Biochemist: This site mixes acidic loops, exposed strands and a largely hydrophobic helical face, so one binder must suit both charged and greasy surfaces. The target is a HicB-like antitoxin domain-containing protein from Thermus, and the binder is an antibody Fv.

Target: MPRYTAVLYEDPESPGQWIAEFPALPQAHSFGRTPEEALAHAKEALELVLAFLKAEGKPFPPDVRVAEVGVDAA

Starting Fv: VH: QVQLVESGGGVVQPGRSLRLSCAASGFKLKYYDMHWVRQAPGKGLEWVAVIEGRIGEKSYIESVKGRFTISRDNSKNTLYLQMNSLRVEDTAVYYCALDEDPHLPSFDNWGQGTLVTVSS VL: DVVMTQSPLSLAVTLGQPASISCRSTQSLQLTEDITLLNWFQQRPGQSPRRLIYKKGERSSGVPDRFSGSESGTDFTLKISRVEAEDVGLYYCMQSLKEPYTFGQGTKVEIK

Predicted structure:
């Protein structure tokens, strides 16, 4: 059962609109009025994108790595 | 209210260029896949091109590759089709079409179309 | 490319009678158990196309229930249970599983 890292953020051009996307599968992006809704839609989109890859005989890509980088800022 | 309005069609000679526009309202183009579909007079429908919403990846039918470019301007919420090196067989009504589900192509909304005539 | 073949290409129907349009694909269009990427469109005279049926026989919003779609393998059928005057026009099937997306040749429906 594959797992993919999701990134969630509010669209700065559309206040109140949340974007959910997967760096490893950017075509599986989705949106919603809340982070929870955007993520639920993104899960559906991810399932569809993976189904299309399987139908085309293409491999599932590996997930990305996540790291946090601290900096000194005033 | 989703609305799609094409413009920019006209009569041109073979070898010339035209730029079609599709003005979108009621939704933000940047979230959705947008397509061009054409219909030659008295003929059937032919899918021409798509631009993917988020990534902006583009695909075309073979007969227009290298001649047509699909693009968009998200700030104007407008889709474009640049048509270069036009041929008589490109004569058609050109429609823009939208998938309200950005991952399930089904063309649930269409514009009214704009006519392109390529003739000597 | 996936080839979509419609039959008949022209259909004259008595008002109030059923109509049936067939579409055949050169390969399976099934994406998931619940999703088959075969779509039906209506184009009334002088108008742009309008989606009627998508997925596994789902009707688009505002489409009357006299329209229905069915499938068996790679064979697809659009049925109109009772043809009305407003149903005159062209009907197209389209597959959207694999680029390039491809349409059938169209079926012209007329009232006789």
């Amino acid at each position: 059962m594959p797992r993919y890292t999701a990134v969630l953020y509010e669209d700065p051009e559309s206040p109140g609109q949340w974007i959910a996307e997967f760096p490893a599968l950017p075509q599986a992006h989705s949106f919603g009025r809340t982070p929870e809704e955007a993520l639920a839609h993104a899960k559906e989109a991810l399932e569809l994108v993976l189904a299309f890859l399987k139908a085309e005989g293409k491999p599932f890509p590996p997930d990305v790595r996540v790291a946090e980088v601290g900096v000194d800022a005033a | 209210q989703v609305q799609l309005v094409e413009s920019g069609g006209g009569v041109v000679q073979p070898g010339r260029s035209l730029r079609l526009s599709c003005a979108a309202s009621g939704f933000k183009l940047k979230y959705y896949d947008m397509h061009w579909v054409r219909q030659a007079p008295g003929k059937g429908l032919e899918w021409v091109a798509v631009i993917e919403g988020r990534i902006g990846e583009k695909s075309y039918i073979e007969s227009v590759k290298g001649r047509f470019t699909i693009s968009r301007d998200n700030s104007k919420n407008t889709l474009y089709l640049q048509m270069n090196s036009l041929r008589v067989e490109d004569t058609a009504v050109y429609y823009c079409a939208l998938d309200e589900d950005p991952h399930l192509p089904s063309f649930d909304n269409w514009g009214q179309g704009t006519l392109v005539t390529v003739s000597s | 490319d996936v080839v979509m073949t419609q039959s008949p290409l022209s259909l004259a129907v008595t008002l109030g009678q059923p109509a049936s349009i067939s579409c055949r694909s050169t390969q399976s269009l099934q994406l998931t158990e619940d999703i088959t990427l075969l779509n039906w469109f209506q184009q009334r005279p002088g108008q742009s196309p309008r989606r009627l049926i998508y997925k596994k026989g789902e009707r688009s919003s505002g489409v009357p229930d006299r329209f229905s779609g069915s499938e068996s393998g790679t064979d697809f059928t659009l049925k109109i249970s009772r043809v009305e005057a407003e149903d005159v026009g062209l009907y197209y099937c389209m597959q959207s599983l694999k680029e390039p997306y491809t349409f059938g040749q169209g079926t012209k429906v007329e009232i006789k």

Where does it sit?

Structural biologist: The heavy chain, HC, meets the target's loops around Asp11 and Pro26 and its strands at Ile19 and Phe31, and reaches the helix at Ala45. The light chain, LC, gathers around helical Phe52. Numbering is sequential along each chain. All structures and binding effects here are computed, not measured.

Biochemist: Taking the starting design as the baseline, summarise what LC Q30V does to binding.

Structural biologist: Predicted binding is essentially unaltered. Neither glutamine nor valine at this CDR-L1 position makes steady contact with the target, so the baseline stays.

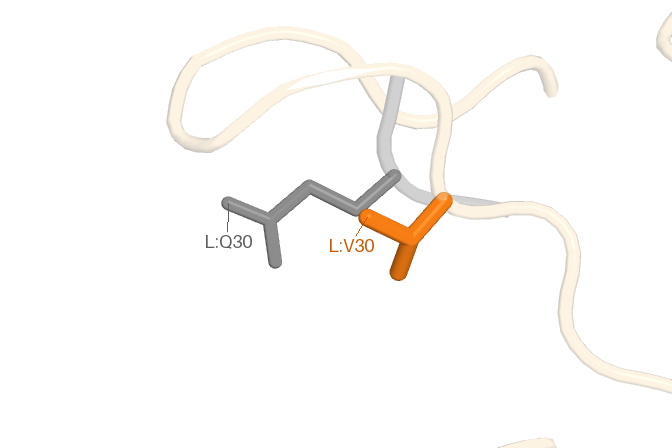
LC Q30V, with no target residue close enough to draw; close-ups show old side chains in gray, new ones in orange and target residues in blue. These views use one predicted model apiece and draw its polar contacts as dashes; the text counts only contacts that most of the models share.

Biochemist: HC K28T: keep or toss?

Structural biologist: Either, since predicted binding hardly moves; the baseline keeps lysine. In CDR-H1, Lys28 hydrogen-bonds to and rests against target Ser14, while the shorter threonine makes no lasting contact. That loop interaction seems dispensable.

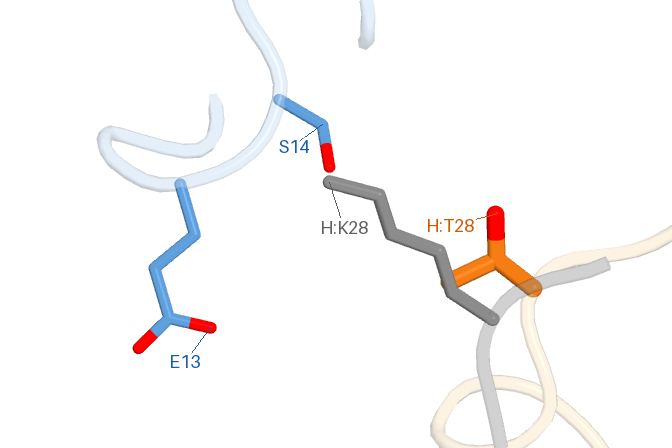
HC K28T beside target Glu13 and Ser14.

Biochemist: Does HC P102V weaken the hold?

Structural biologist: No, the modelled hold is about the same. This CDR-H3 proline only grazes target Phe31, whereas valine lies against Ala45. The small hydrophobic contact brings no evident benefit, so proline stays.

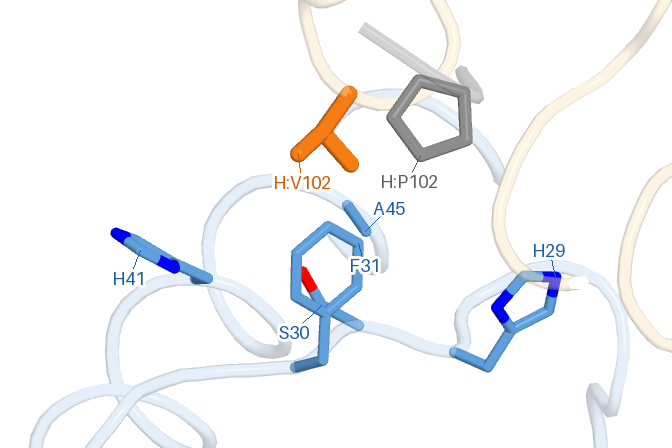
HC P102V near target His29, Phe31, His41 and Ala45.

Biochemist: Summarise the effect of HC Y31S and R54K with LC S96K.

Structural biologist: Greatly reduced predicted binding. In the baseline, HC Tyr31 hydrogen-bonds to target Asp11 and covers Gln17, Ile19 and Phe31. HC Arg54, in CDR-H2, forms a salt bridge with target Glu21, hydrogen-bonds to Tyr9 and leans on His29. LC Ser96 just brushes target Phe52. The mutant has no reliable pose, so its contacts are unknown. Losing the aromatic ring and the guanidinium group could both hurt, but the substitutions cannot be separated.

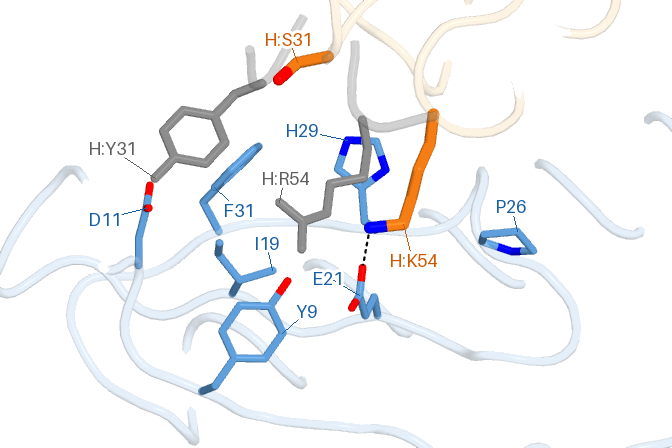
HC R54K and Y31S among target Tyr9, Asp11, Ile19, Glu21, His29 and Phe31.

Biochemist: Keep or toss HC Y31L with LC L31G?

Structural biologist: Toss; predicted binding falls sharply, and the pose is uncertain. Leucine lacks the hydroxyl that HC Tyr31 offers target Asp11, while glycine removes the CDR-L1 side chain lying on target Ala51 and Phe52. Both ends of the interface may suffer.

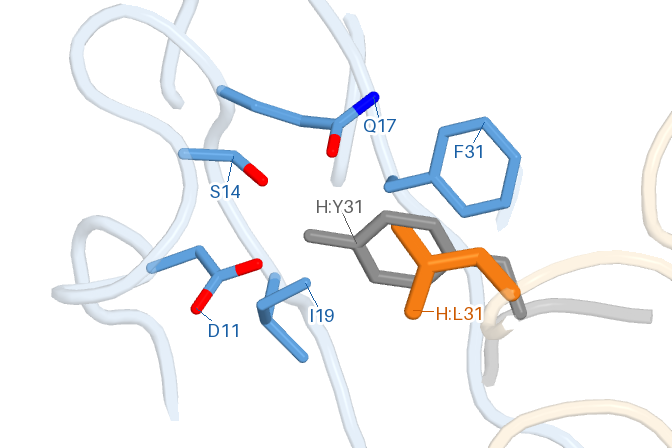
HC Y31L beside target Asp11, Gln17, Ile19 and Phe31.

Biochemist: Do HC K28T, Y31S and H103F together loosen the hold?

Structural biologist: Yes, the predicted hold is reduced, with no dependable pose. His103, in CDR-H3, hydrogen-bonds to the target backbone at Gln27 and His29 and touches Ala45; a phenyl ring cannot make those bonds. K28T alone is neutral, so suspicion falls on the other substitutions.

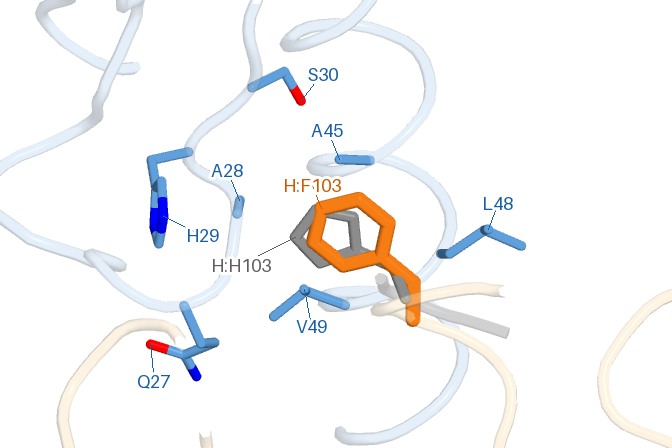
HC H103F near target Gln27, His29, Ala45, Leu48 and Val49.

Biochemist: What is the binding consequence of HC I55V with H103L?

Structural biologist: Reduced binding is predicted. Ile55, in CDR-H2, sits against target Pro26 and Gln27, and the smaller valine merely skims them and His29. Leu103 contacts target Ala45 and Leu48 but gives up histidine's backbone bonds. That packing may be too little to repay the combined losses.

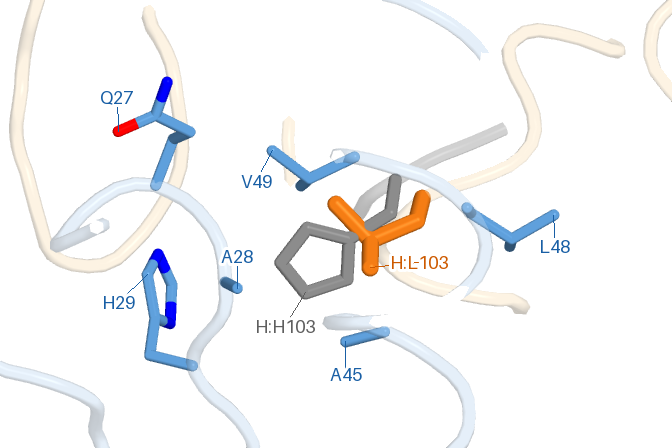
HC H103L near target Gln27, His29, Ala45, Leu48 and Val49.

Biochemist: HC I55L with LC L97F: keep or toss?

Structural biologist: Keep; predicted binding improves, and this becomes the baseline. HC Leu55 preserves isoleucine's packing on target Pro26 and Gln27. In CDR-L3, Leu97 lies on target Phe52, whereas Phe97 reaches Ala55. A broad ring may suit that small helical side chain, though neither substitution is tested alone.

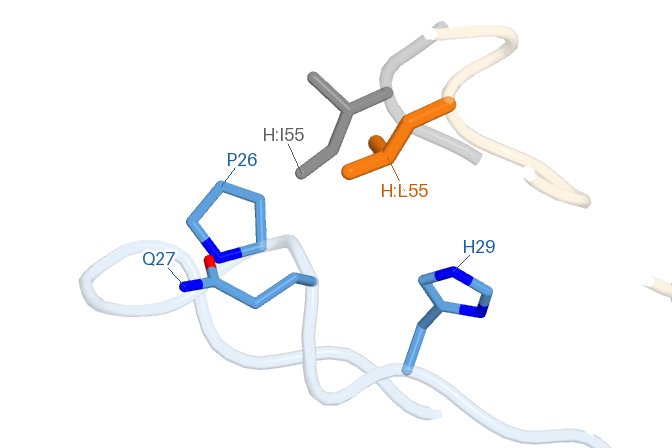
HC I55L against target Pro26, Gln27 and His29.

Biochemist: Does HC R54Y with LC S96G reduce the hold?

Structural biologist: No, the modelled hold becomes firmer, and both carry forward. HC Arg54 pairs with target Glu21, hydrogen-bonds to Tyr9 and touches Ile19 and His29. Tyrosine gives up the salt bridge but lies against target Tyr9, Asp11 and Ile19, hydrogen-bonding to Asp11, with a backbone hydrogen bond to His29. Meanwhile, HC Leu55 trades target Gln27 for His29. A ring with a polar tip plausibly fits this mixed surface. LC position 96 has no steady contact either way, but glycine could contribute through loop shape.

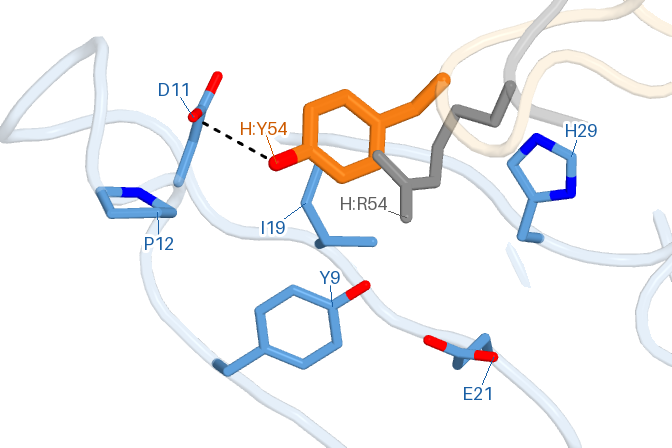
HC R54Y among target Tyr9, Asp11, Ile19, Glu21 and His29.

Biochemist: Summarise the effect of HC H103I.

Structural biologist: Enhanced predicted binding, giving a new baseline. Histidine here bonds to the backbone of target His29 and touches Ala45. Isoleucine forgoes that bond and nestles against Ala45, Leu48, Val49 and Phe52, while neighbouring HC Leu104 also gains contact with Phe52. Covering the hydrophobic helix apparently outweighs the polar interaction. Shape may matter too, since the earlier leucine reaches less of the helix, albeit with different neighbours.

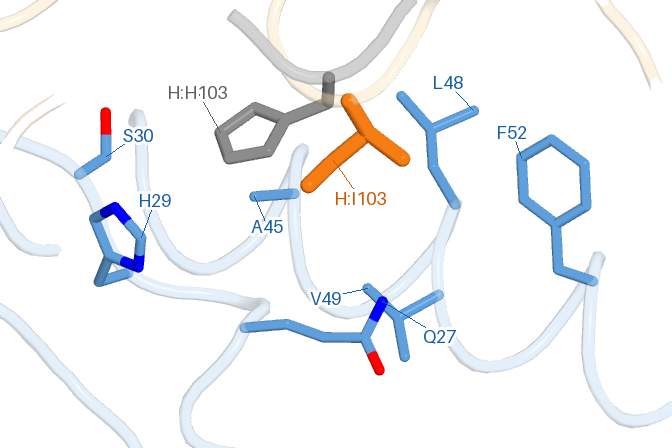
HC H103I near target His29, Ala45, Leu48, Val49 and Phe52.

Biochemist: Keep or toss HC Y31S with LC L31A?

Structural biologist: Toss; predicted binding is far worse, and no trustworthy pose emerges. Baseline HC Tyr31 hydrogen-bonds to target Asp11 and Ser14 while covering Gln17, Ile19 and Phe31, and LC Leu31 covers target Ala51 and Phe52. Serine and alanine are probably too short to replace that packing, though their shares of the loss are unknown.

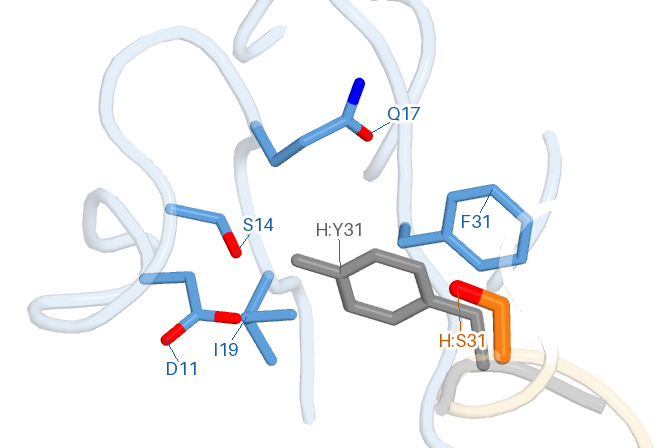
HC Y31S, overlaid on the baseline pose, beside target Asp11, Ser14, Gln17, Ile19 and Phe31.

Biochemist: Does HC Y32G weaken the hold?

Structural biologist: Yes, the predicted hold is reduced, so tyrosine stays. Its CDR-H1 ring rests on target Phe31, and glycine leaves no steady contact. HC Tyr31 also loses target Ile19, and LC Phe97 loses target Ala55, despite new hydrogen bonds elsewhere. The ring may help seat the wider interface.

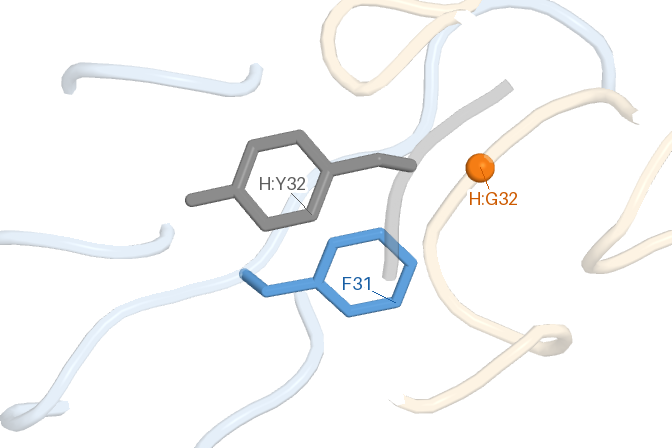
HC Y32G beside target Phe31.

Biochemist: How do HC D33S and D101E with LC Q30V affect binding?

Structural biologist: Predicted binding is enhanced, and all join the baseline. Neither HC position touches the target steadily before or after, and LC position 30 only grazes target Ala55 in both forms. Elsewhere, HC Tyr31 and Tyr54 gain contact with target Asp11 while some other hydrogen bonds disappear. The effect may be indirect; these contacts do not clearly explain it.

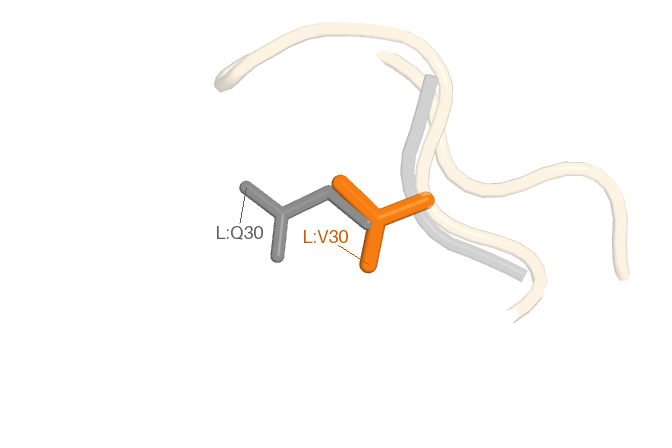
LC Q30V, with no target residue near enough to draw.

Biochemist: HC I103H: keep or toss?

Structural biologist: Toss; predicted binding worsens. Histidine bonds to the backbone of target Gln27 and still touches Ala45 and Leu48, but loses isoleucine's contacts with Val49 and Phe52. HC Pro102 also slips off target Ala45, and HC Leu104 off Phe52. This reversal supports the inference that helix coverage matters more here than a backbone bond.

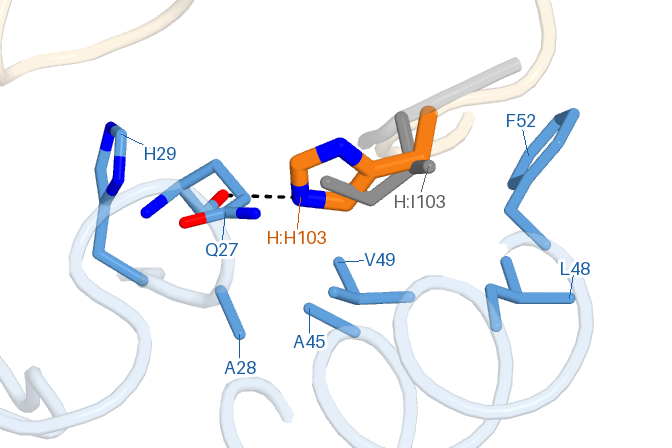
HC I103H near target Gln27, Ala45, Leu48, Val49 and Phe52.

Biochemist: Does HC Y54A with L104V reduce the hold?

Structural biologist: Yes, the modelled hold is much weaker. Ala54 retains the backbone bond to target His29 but loses tyrosine's packing on Tyr9, Asp11 and Ile19 and its hydrogen bond to Asp11. Val104 keeps target Phe52 but, unlike leucine, misses Leu48. Both patches lose coverage, so either substitution could contribute.

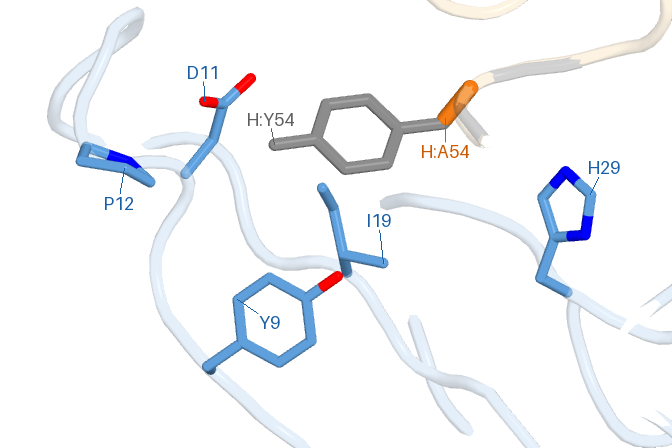
HC Y54A among target Tyr9, Asp11, Ile19 and His29.

Biochemist: Summarise the effect of HC E57T, P102T and S106N.

Structural biologist: Predicted binding is about unaltered, so the baseline stands. Positions 57 and 106 make no steady target contact in either form. Thr102 touches target Ala45 as proline does, and although HC Leu104 loses target Phe52, no clear penalty follows.

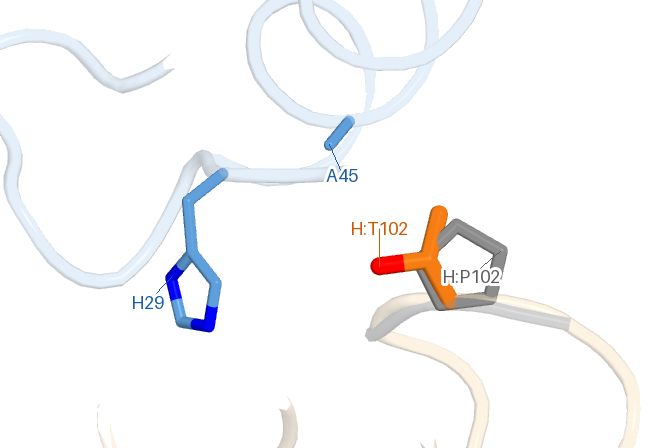
HC P102T near target His29 and Ala45.

Biochemist: Which design comes out best overall?

Structural biologist: The one carrying HC D33S, R54Y, I55L, D101E and H103I with LC Q30V, S96G and L97F. It is predicted to bind far better than the start, with a confidently modelled interface.

Final Fv: VH: QVQLVESGGGVVQPGRSLRLSCAASGFKLKYYSMHWVRQAPGKGLEWVAVIEGYLGEKSYIESVKGRFTISRDNSKNTLYLQMNSLRVEDTAVYYCALDEEPILPSFDNWGQGTLVTVSS VL: DVVMTQSPLSLAVTLGQPASISCRSTQSLVLTEDITLLNWFQQRPGQSPRRLIYKKGERSSGVPDRFSGSESGTDFTLKISRVEAEDVGLYYCMQGFKEPYTFGQGTKVEIK

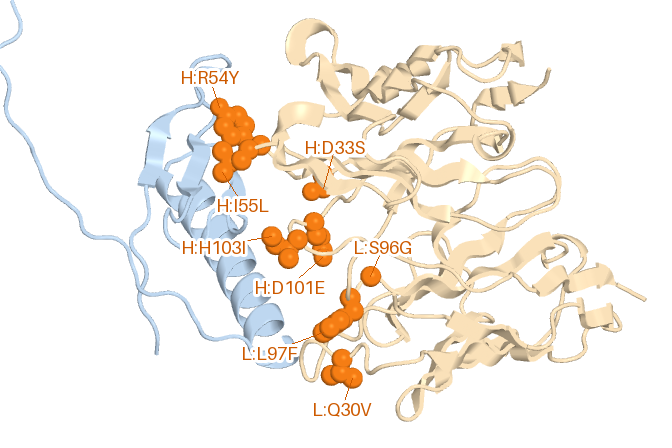
The whole final complex, with the target pale blue, the binder pale orange and side chains that differ from the start as orange spheres.

Biochemist: What does this target want from a binder?

Structural biologist: Over the target's strands and acidic loop, the predictions favor aromatic rings with polar tips. HC Tyr31 and Tyr54 both cover Ile19 and hydrogen-bond to Asp11, while HC Tyr32 rests on Phe31. HC Lys30 supplies positive charge to target Asp11 and Glu13, though its importance is untested.

On the target's helix, they favor hydrophobic coverage: HC Ile103 across Ala45, Leu48, Val49 and Phe52, with HC Leu104 and LC Leu31, Leu37 and Phe97 surrounding Phe52. HC Leu55 adds packing at target Pro26 and His29. HC positions 28 and 102 tolerate the replacements tried.

They disfavor histidine in place of HC Ile103 and glycine in place of HC Tyr32, each shown alone. On the less direct evidence of combined substitutions, they also argue against replacing HC Tyr31 or shrinking HC Tyr54, HC Leu104 or LC Leu31.